# Mutating a nanobody against an Odoribacter thioredoxin domain-containing protein

Target, the thioredoxin domain-containing protein from Odoribacter: MRYFLIILLALGLSGKTTWAQVGEKVGEVKVLNVKNDTINLPMLGKEALLIFYQDPGHASQNEDLQDYFKAHPMNSSKIESYGVVNMAAAPLIPNGMIKRMARKRTRGTNAQVYFDPNNYLSRGWNLGDVNNASCVIAVDKDRIIRFFKAGQVTPAEMQQVIEWVNQNK

Starting nanobody, numbered sequentially along the chain: QVQLVESGGGLVQAGGSLRLSCAASGITSNINSMGWYRQAPGKERELVAGIIVGSDLRYYADSVKGRFTISRDNAKNTVYLQMNSLKPEDTAVYYCAAADSSRGNTIYWGQGTQVTVSS

Modelled complex:
Amino acid sequence: MRYFLIILLALGLSGKTTWAQVGEKVGEVKVLNVKNDTINLPMLGKEALLIFYQDPGHASQNEDLQDYFKAHPMNSSKIESYGVVNMAAAPLIPNGMIKRMARKRTRGTNAQVYFDPNNYLSRGWNLGDVNNASCVIAVDKDRIIRFFKAGQVTPAEMQQVIEWVNQNK
Amino acid sequence: QVQLVESGGGLVQAGGSLRLSCAASGITSNINSMGWYRQAPGKERELVAGIIVGSDLRYYADSVKGRFTISRDNAKNTVYLQMNSLKPEDTAVYYCAAADSSRGNTIYWGQGTQVTVSS
Repeated sequence: MRYFLIILLALGLSGKTTWAQVGEKVGEVKVLNVKNDTINLPMLGKEALLIFYQDPGHASQNEDLQDYFKAHPMNSSKIESYGVVNMAAAPLIPNGMIKRMARKRTRGTNAQVYFDPNNYLSRGWNLGDVNNASCVIAVDKDRIIRFFKAGQVTPAEMQQVIEWVNQNK
Repeated sequence: QVQLVESGGGLVQAGGSLRLSCAASGITSNINSMGWYRQAPGKERELVAGIIVGSDLRYYADSVKGRFTISRDNAKNTVYLQMNSLKPEDTAVYYCAAADSSRGNTIYWGQGTQVTVSS
């Protein structure tokens, strides 16, 4: 199988939302920055975006992909990557502790993180119930989802994301 | 649909130890986290410790780090809180909590167990 479309169909058969999100146009979503200001999701509709939408209790699920981009910075004004913390996914972790955990993970880096206190991203983009998952979302400058995975990406999916990023630099 | 039963509370001297248990029963297949909160008279309920089921991430309030240890028996949906080096300030009602991912992350609470630490 040299075409990812067949892989996406197989994933769609094993999951109820995977290929239905790819190709959908998405709208604006409000998130919080580290100062607790309400802002629009940064750069949506202006740049290609690689977004890590993470349940704080499963933040390590896509650590290999995140580590890849730490070691291979995108270095482009055409694409941006950042994290969004799905705070509602971890209702037993106090919000202050979630923010402290996020600051510890980004300490000494240029990584940007934003906060979703009430499933605004998952509902706004119709991602389904993605609590218990770290999601990888690629959205192009026209607001079209080009990749979506809830959970750990496979090696083939990781390569697919890397290729997409390189094409959108 | 989830019932939580705490046990192991009681009276103990300062510097002593207690082990709390919390057994979850009912429809438990979608519990994604469990933990312990406590409430002293006149105070708000506060986090003590918690554990995320899938990742086994464990987290503690600063006031108990190094003294308390949370653990889980995966086969039984039971969490434990080993409390060492107890202080009078640890006196509270201790509540077990569980989050159920299938119900919008609904939180279930136990009835609580009293821990009293005498000086």

All structures and binding effects here are a model's predictions, presumably reasonable but not measured.

## L57F

Problem: What does L57F do in the binder's CDR2?

Solution: Predicted affinity falls. Phenylalanine rests against target G57 and M101, which leucine only grazes, but binder Y59 loses its hydrogen bond to the target backbone and I107 loses target P91. These losses may outweigh the gain, and the starting design stays.

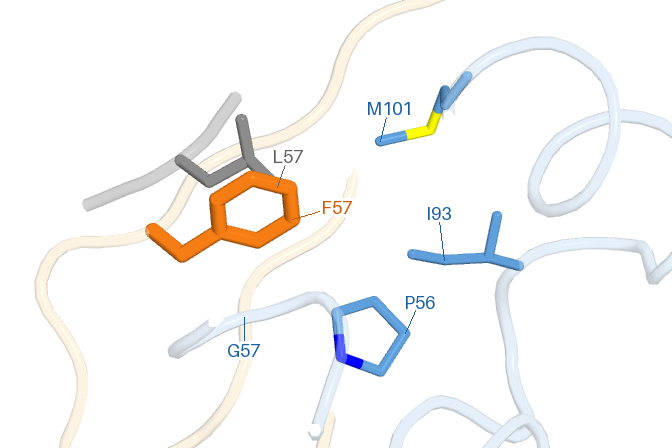
L57F near target P56, G57, I93 and M101, with the old side chain gray, the new one orange and target residues blue. Throughout, dashed lines are the polar contacts of just the one model drawn; a bond that most other predictions lack is treated as absent in the text.

## S33E

Problem: How does S33E in CDR1 affect binding?

Solution: The variant is predicted to bind more tightly and becomes the best design so far. Serine hardly reaches target L92, whereas glutamate lies against A90 and L92 and hydrogen-bonds to the backbone of L92 and I93. Reaching this loop's backbone probably more than repays the hydrogen bond that binder Y59 loses.

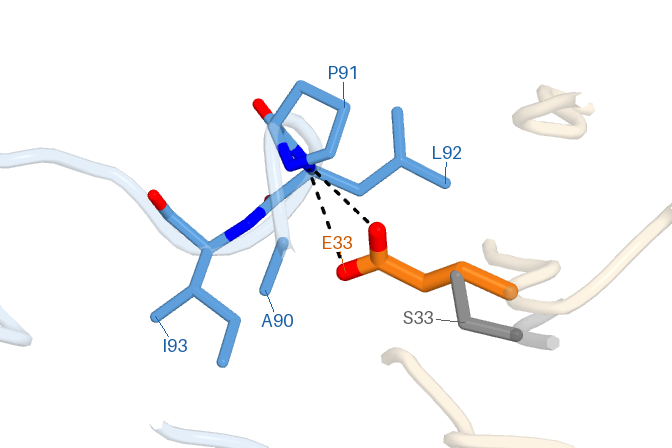
S33E beside target A90, P91, L92 and I93.

## A98L

Problem: What follows from A98L in CDR3?

Solution: Predicted affinity is essentially unchanged, and the mutation is not kept. Both side chains only brush target L92. Binder N32 gains a hydrogen bond to the backbone of target A89, without evident benefit.

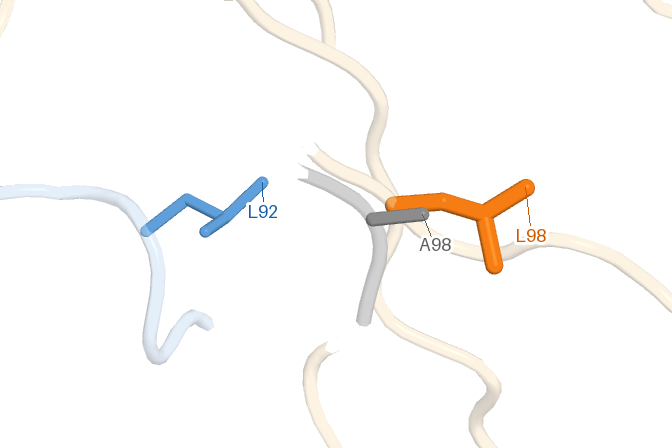
A98L near target L92.

## E33V

Problem: What happens with E33V in CDR1?

Solution: The variant is far less likely to bind, by the model, and is dropped. No reliable pose emerges. Short, nonpolar valine cannot reproduce glutamate's hydrogen bonds to the target backbone, a plausible cause.

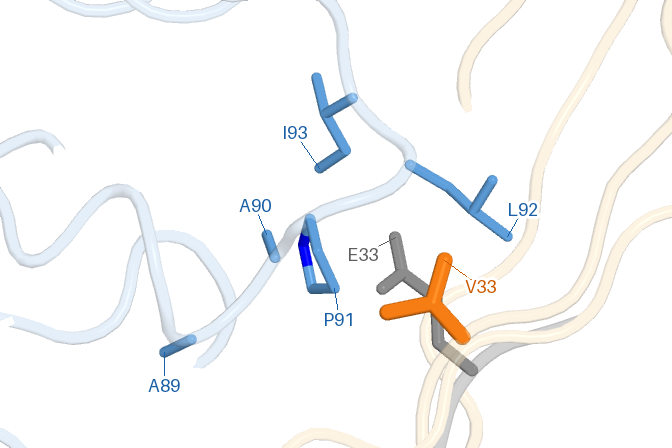
E33V beside target residues A89 through I93.

## I52L

Problem: What is the effect of I52L in CDR2?

Solution: The modelled interaction stays about as strong, so isoleucine remains. Leucine contacts target A90 instead of G57, and binder N32 trades its hydrogen bond with target N132 for one with the A89 backbone. These and other shifts seem to cancel.

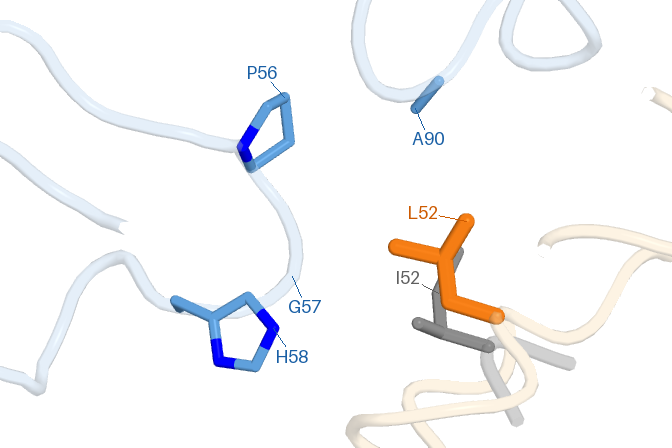
I52L among target P56, G57, H58 and A90.

## G54R and L57F

Problem: How do G54R and L57F act together in CDR2?

Solution: The pair is computed to be favorable and is carried forward. Arginine lies against target N132, where glycine only skimmed H58, and phenylalanine again covers target G57 and M101. Binder S55 also settles against target G57 and H58, though N32 and E33 lose hydrogen bonds. L57F alone was unfavorable, but in a design lacking E33, so the credit cannot be assigned.

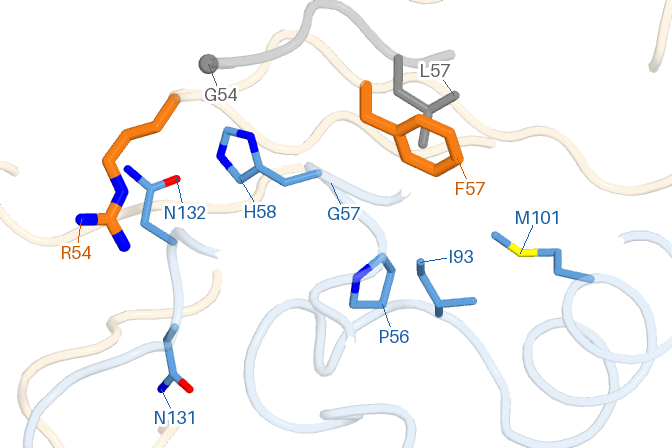
G54R and L57F with target G57, H58, M101 and N132.

## A99Y

Problem: What does A99Y change in CDR3?

Solution: The modelled interaction gets weaker, and alanine stays. Tyrosine keeps alanine's contact with target P91, adds L92 and hydrogen-bonds to the A88 backbone. However, binder N105 loses its own bond to A88 and its contact with P91, suggesting that the ring displaces a useful neighbor.

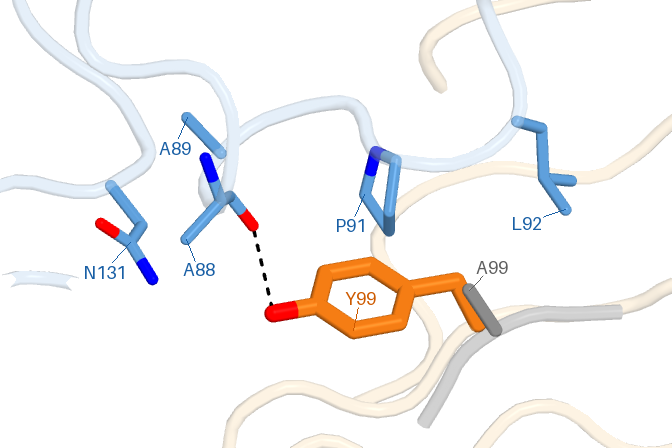
A99Y near target A88, P91 and L92.

## I52K

Problem: How does the design respond to I52K in CDR2?

Solution: Predicted affinity rises, giving a new best design so far. Isoleucine simply rested on target A90. Lysine forms a salt bridge with target D55, touches G57, and hydrogen-bonds to N132 and the A89 backbone. Its long, positively charged side chain appears to satisfy polar groups that a hydrocarbon cannot.

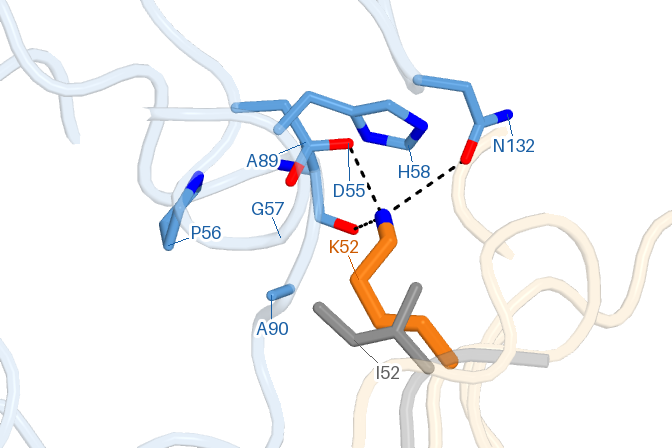
I52K among target D55, G57, A89 and N132.

## N32T, G35I, Y59E and A98W

Problem: What results from N32T, G35I, Y59E and A98W, spread across the CDRs?

Solution: The combination is computed to be highly unfavorable and is discarded. It has no dependable pose. Previously, binder N32 bonded to target N132, Y59 covered target L92, I93 and M97, and G35 and A98 grazed L92. Charge on that hydrophobic patch or crowding near L92 could be responsible, but no mutation is isolated.

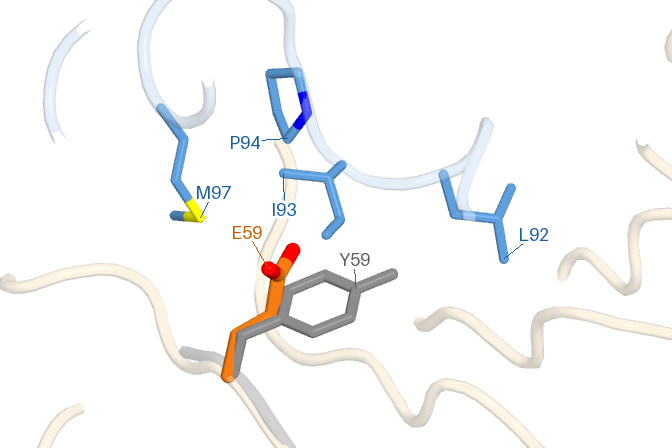
Y59E, laid onto the earlier design's pose, near target L92, I93, P94 and M97.

## E33W

Problem: What does E33W do in CDR1?

Solution: Predicted affinity falls sharply, and glutamate is retained. The model cannot place this variant with confidence. Tryptophan offers ample surface for target A90 and L92 but, like valine, has no side-chain oxygen to accept a backbone hydrogen bond.

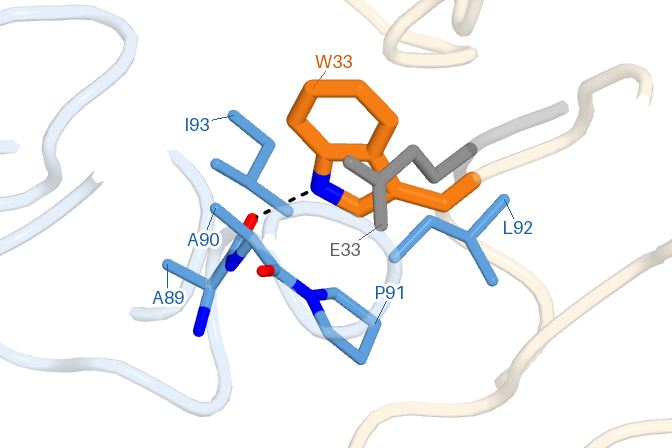
E33W beside target residues A89 through I93.

## K52W

Problem: What is the outcome of K52W in CDR2?

Solution: The variant is predicted to bind much more weakly, so lysine stays. Tryptophan spreads over target P56, G57, A90 and I93 but gives up the D55 salt bridge and lysine's hydrogen bonds. Packing apparently cannot replace them.

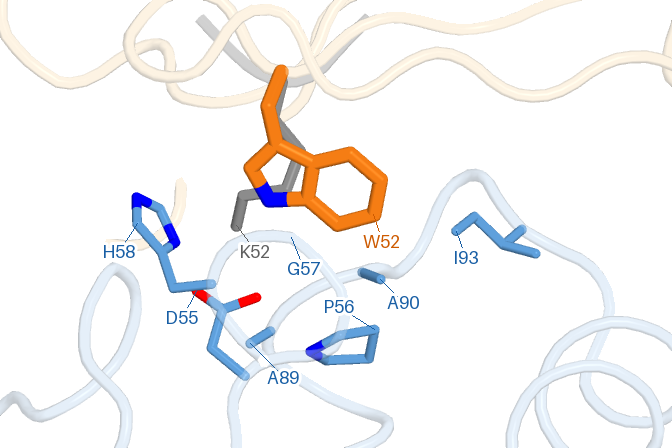
K52W among target D55, P56, G57, A90 and I93.

## N32D, R54L, N105K and I107V

Problem: What do N32D, R54L, N105K and I107V do across the CDRs?

Solution: The modelled interaction gets stronger, and all four are kept. Aspartate preserves the hydrogen bond to target N132 and adds packing there, while leucine takes over arginine's contact with it. Lysine stays on target A88, leaves P91 and bonds to the P117 backbone. Valine touches P91 as well as L92, and binder S101 gains contacts with target A89 and N131. The broader interface may explain the gain, though individual contributions are unknown.

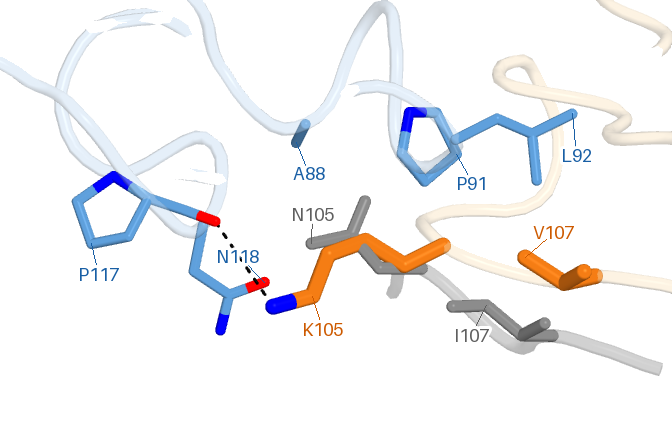
N105K and I107V near target A88, P91, L92 and P117.

## S55E, A97I, S101D and S102G

Problem: How does S55E in CDR2 fare alongside A97I, S101D and S102G in CDR3?

Solution: Predicted affinity drops steeply, and the set is rejected. Glutamate hydrogen-bonds to target H58 instead of the G57 backbone. Position 97 still touches target L92, and 102 remains peripheral. Aspartate loses serine's hydrogen bonds to target N131 and sits near the like-charged D129. Together with binder D32 losing its bond to target N132, this may loosen that edge of the interface.

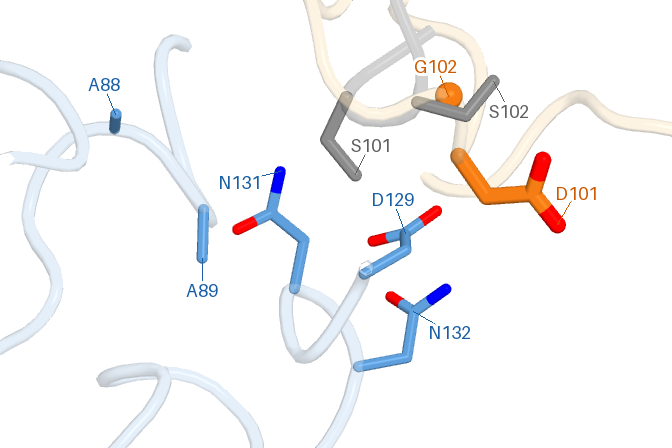
S101D and S102G near target D129, N131 and N132.

## D32N, S55M, Y59R and S101T

Problem: What comes of D32N, S55M, Y59R and S101T across the CDRs?

Solution: By the model, binding becomes much less likely, and none is adopted. No convincing pose is found. The original residues engaged target N132, G57 and H58, the patch around I93, and N131, respectively. Asparagine served at 32 in earlier designs, so suspicion falls more on the other changes.

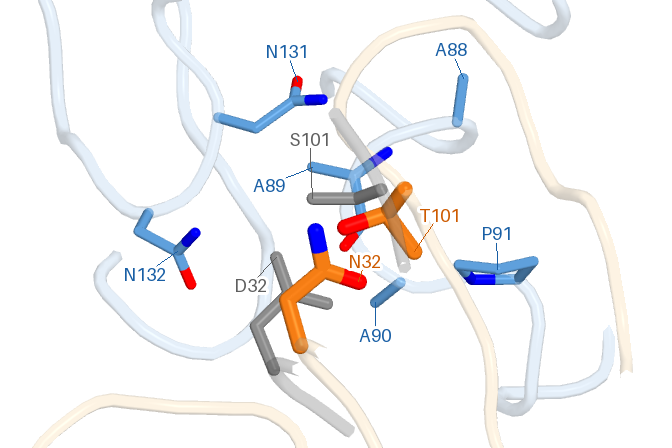
S101T and D32N, laid onto the earlier design's pose, near target A89, N131 and N132.

## E33Q, L54M, S55A and A97V

Problem: How do E33Q, L54M, S55A and A97V affect the CDRs' contacts?

Solution: The modelled interaction gets far weaker, so the best design so far stands. Glutamine keeps glutamate's contacts, and valine still touches target L92. Methionine leaves target N132, and alanine cannot make serine's bond to the target G57 backbone. These losses, or the missing charge at 33, may contribute, but the contacts do not fully explain so large a fall.

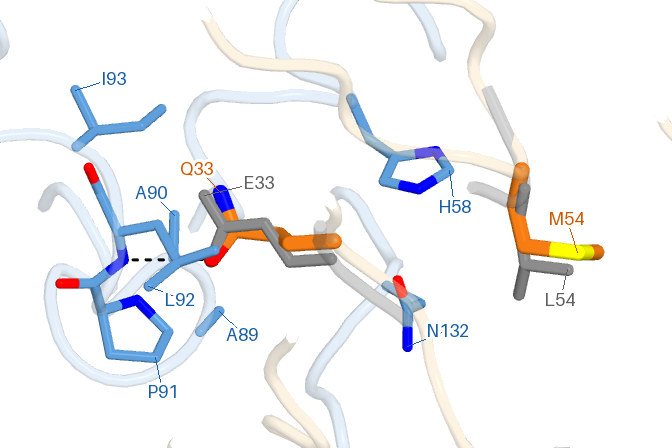
E33Q and L54M with target H58, A90, L92 and N132.

## K52R, Y59Q, K105Y and V107L

Problem: What is the effect of K52R and Y59Q in CDR2 with K105Y and V107L in CDR3?

Solution: The set is computed to be strongly unfavorable and is left behind. Its pose is uncertain. Arginine keeps the charge that paired with target D55 but changes its shape, and glutamine removes the ring from target L92, I93 and M97. The CDR3 mutations alter residues that met target A88, P117, P91 and L92. Any could contribute.

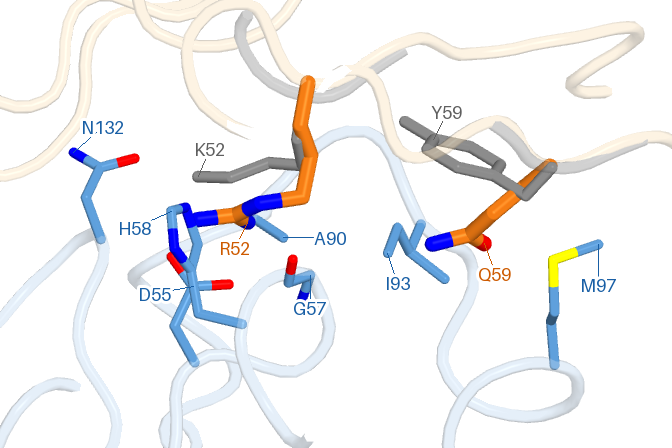
K52R and Y59Q, laid onto the earlier design's pose, near target D55, I93, M97 and N132.

## K52L

Problem: What happens with K52L in CDR2?

Solution: Much weaker binding is predicted, and lysine remains. Leucine touches target G57 and I93 but forfeits the D55 salt bridge and the bonds to A89 and N132. Binder K105 gains contacts without compensating. Leucine matched isoleucine earlier, so the loss probably reflects what lysine adds.

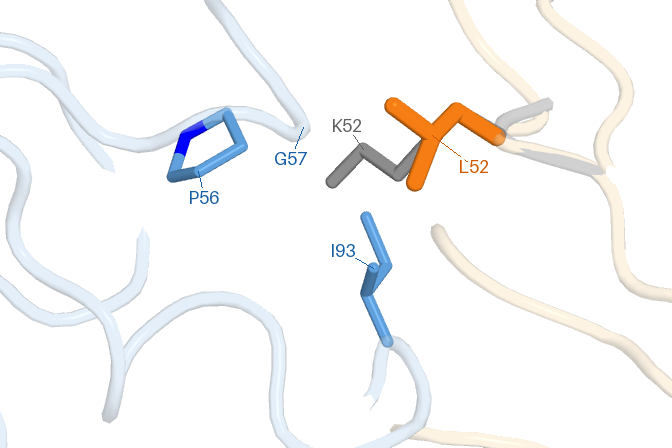
K52L, with the old binder laid onto the new pose, near target P56, G57 and I93.

## S55G and F57H

Problem: How do S55G and F57H act together in CDR2?

Solution: Predicted affinity falls greatly, and neither is kept. The model gives no trustworthy pose. Glycine removes the side chain that lay against target H58, and histidine is more polar than the phenylalanine on target G57 and M101. Their effects cannot be separated.

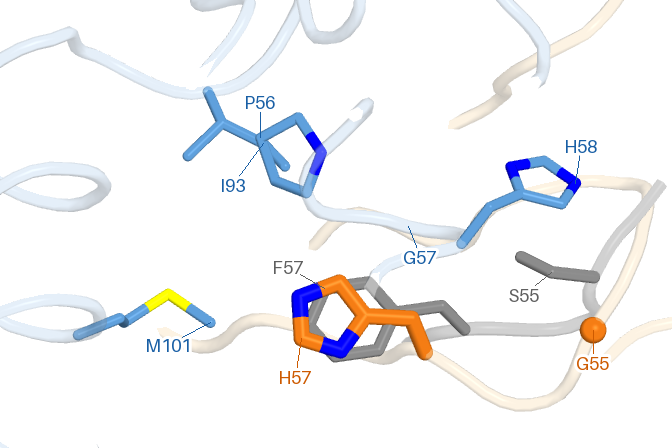
S55G and F57H near target G57, H58 and M101.

## The final design

The best design carries N32D, S33E, I52K, G54L, L57F, N105K and I107V. It has a confidently modelled interface and is predicted to bind far more tightly than the start.

Final sequence: QVQLVESGGGLVQAGGSLRLSCAASGITSNIDEMGWYRQAPGKERELVAGIKVLSDFRYYADSVKGRFTISRDNAKNTVYLQMNSLKPEDTAVYYCAAADSSRGKTVYWGQGTQVTVSS

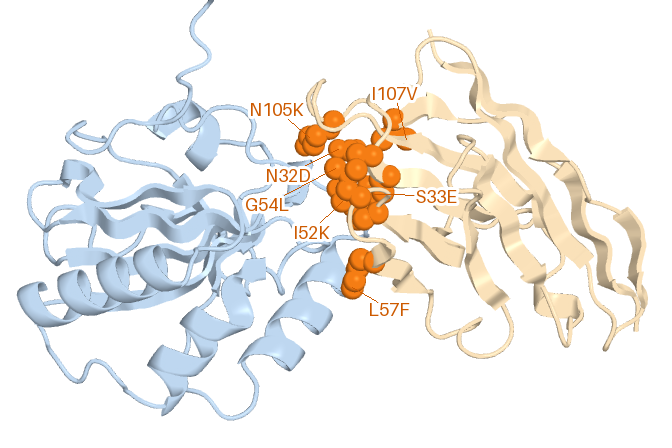
The whole final complex, with the target pale blue, the binder pale orange and side chains that differ from the start as orange spheres.

## What this target wants

The predictions most clearly favor glutamate at binder position 33, reaching the backbone of target L92, and lysine at 52, pairing with target D55 and bonding to A89 and N132. Nonpolar replacements at either are strongly disfavored.

Around these, the favored design covers target P91 through M101 with hydrophobic side chains: binder L47, F57, Y59, A97, A99 and V107, with Y37 bonding to the L92 backbone. Binder D32, S55, S101 and K105 supply hydrogen bonds to target N132, G57, N131 and P117, respectively, and L54 rests on N132. Support for these positions is less direct, since they were changed mostly in groups or not at all.

The predictions discourage tyrosine at binder 99 and, more tentatively, charged or amide side chains at 59 and replacing the serines at 55 and 101. Added bulk is not reliably favored, especially when it costs a hydrogen bond or salt bridge.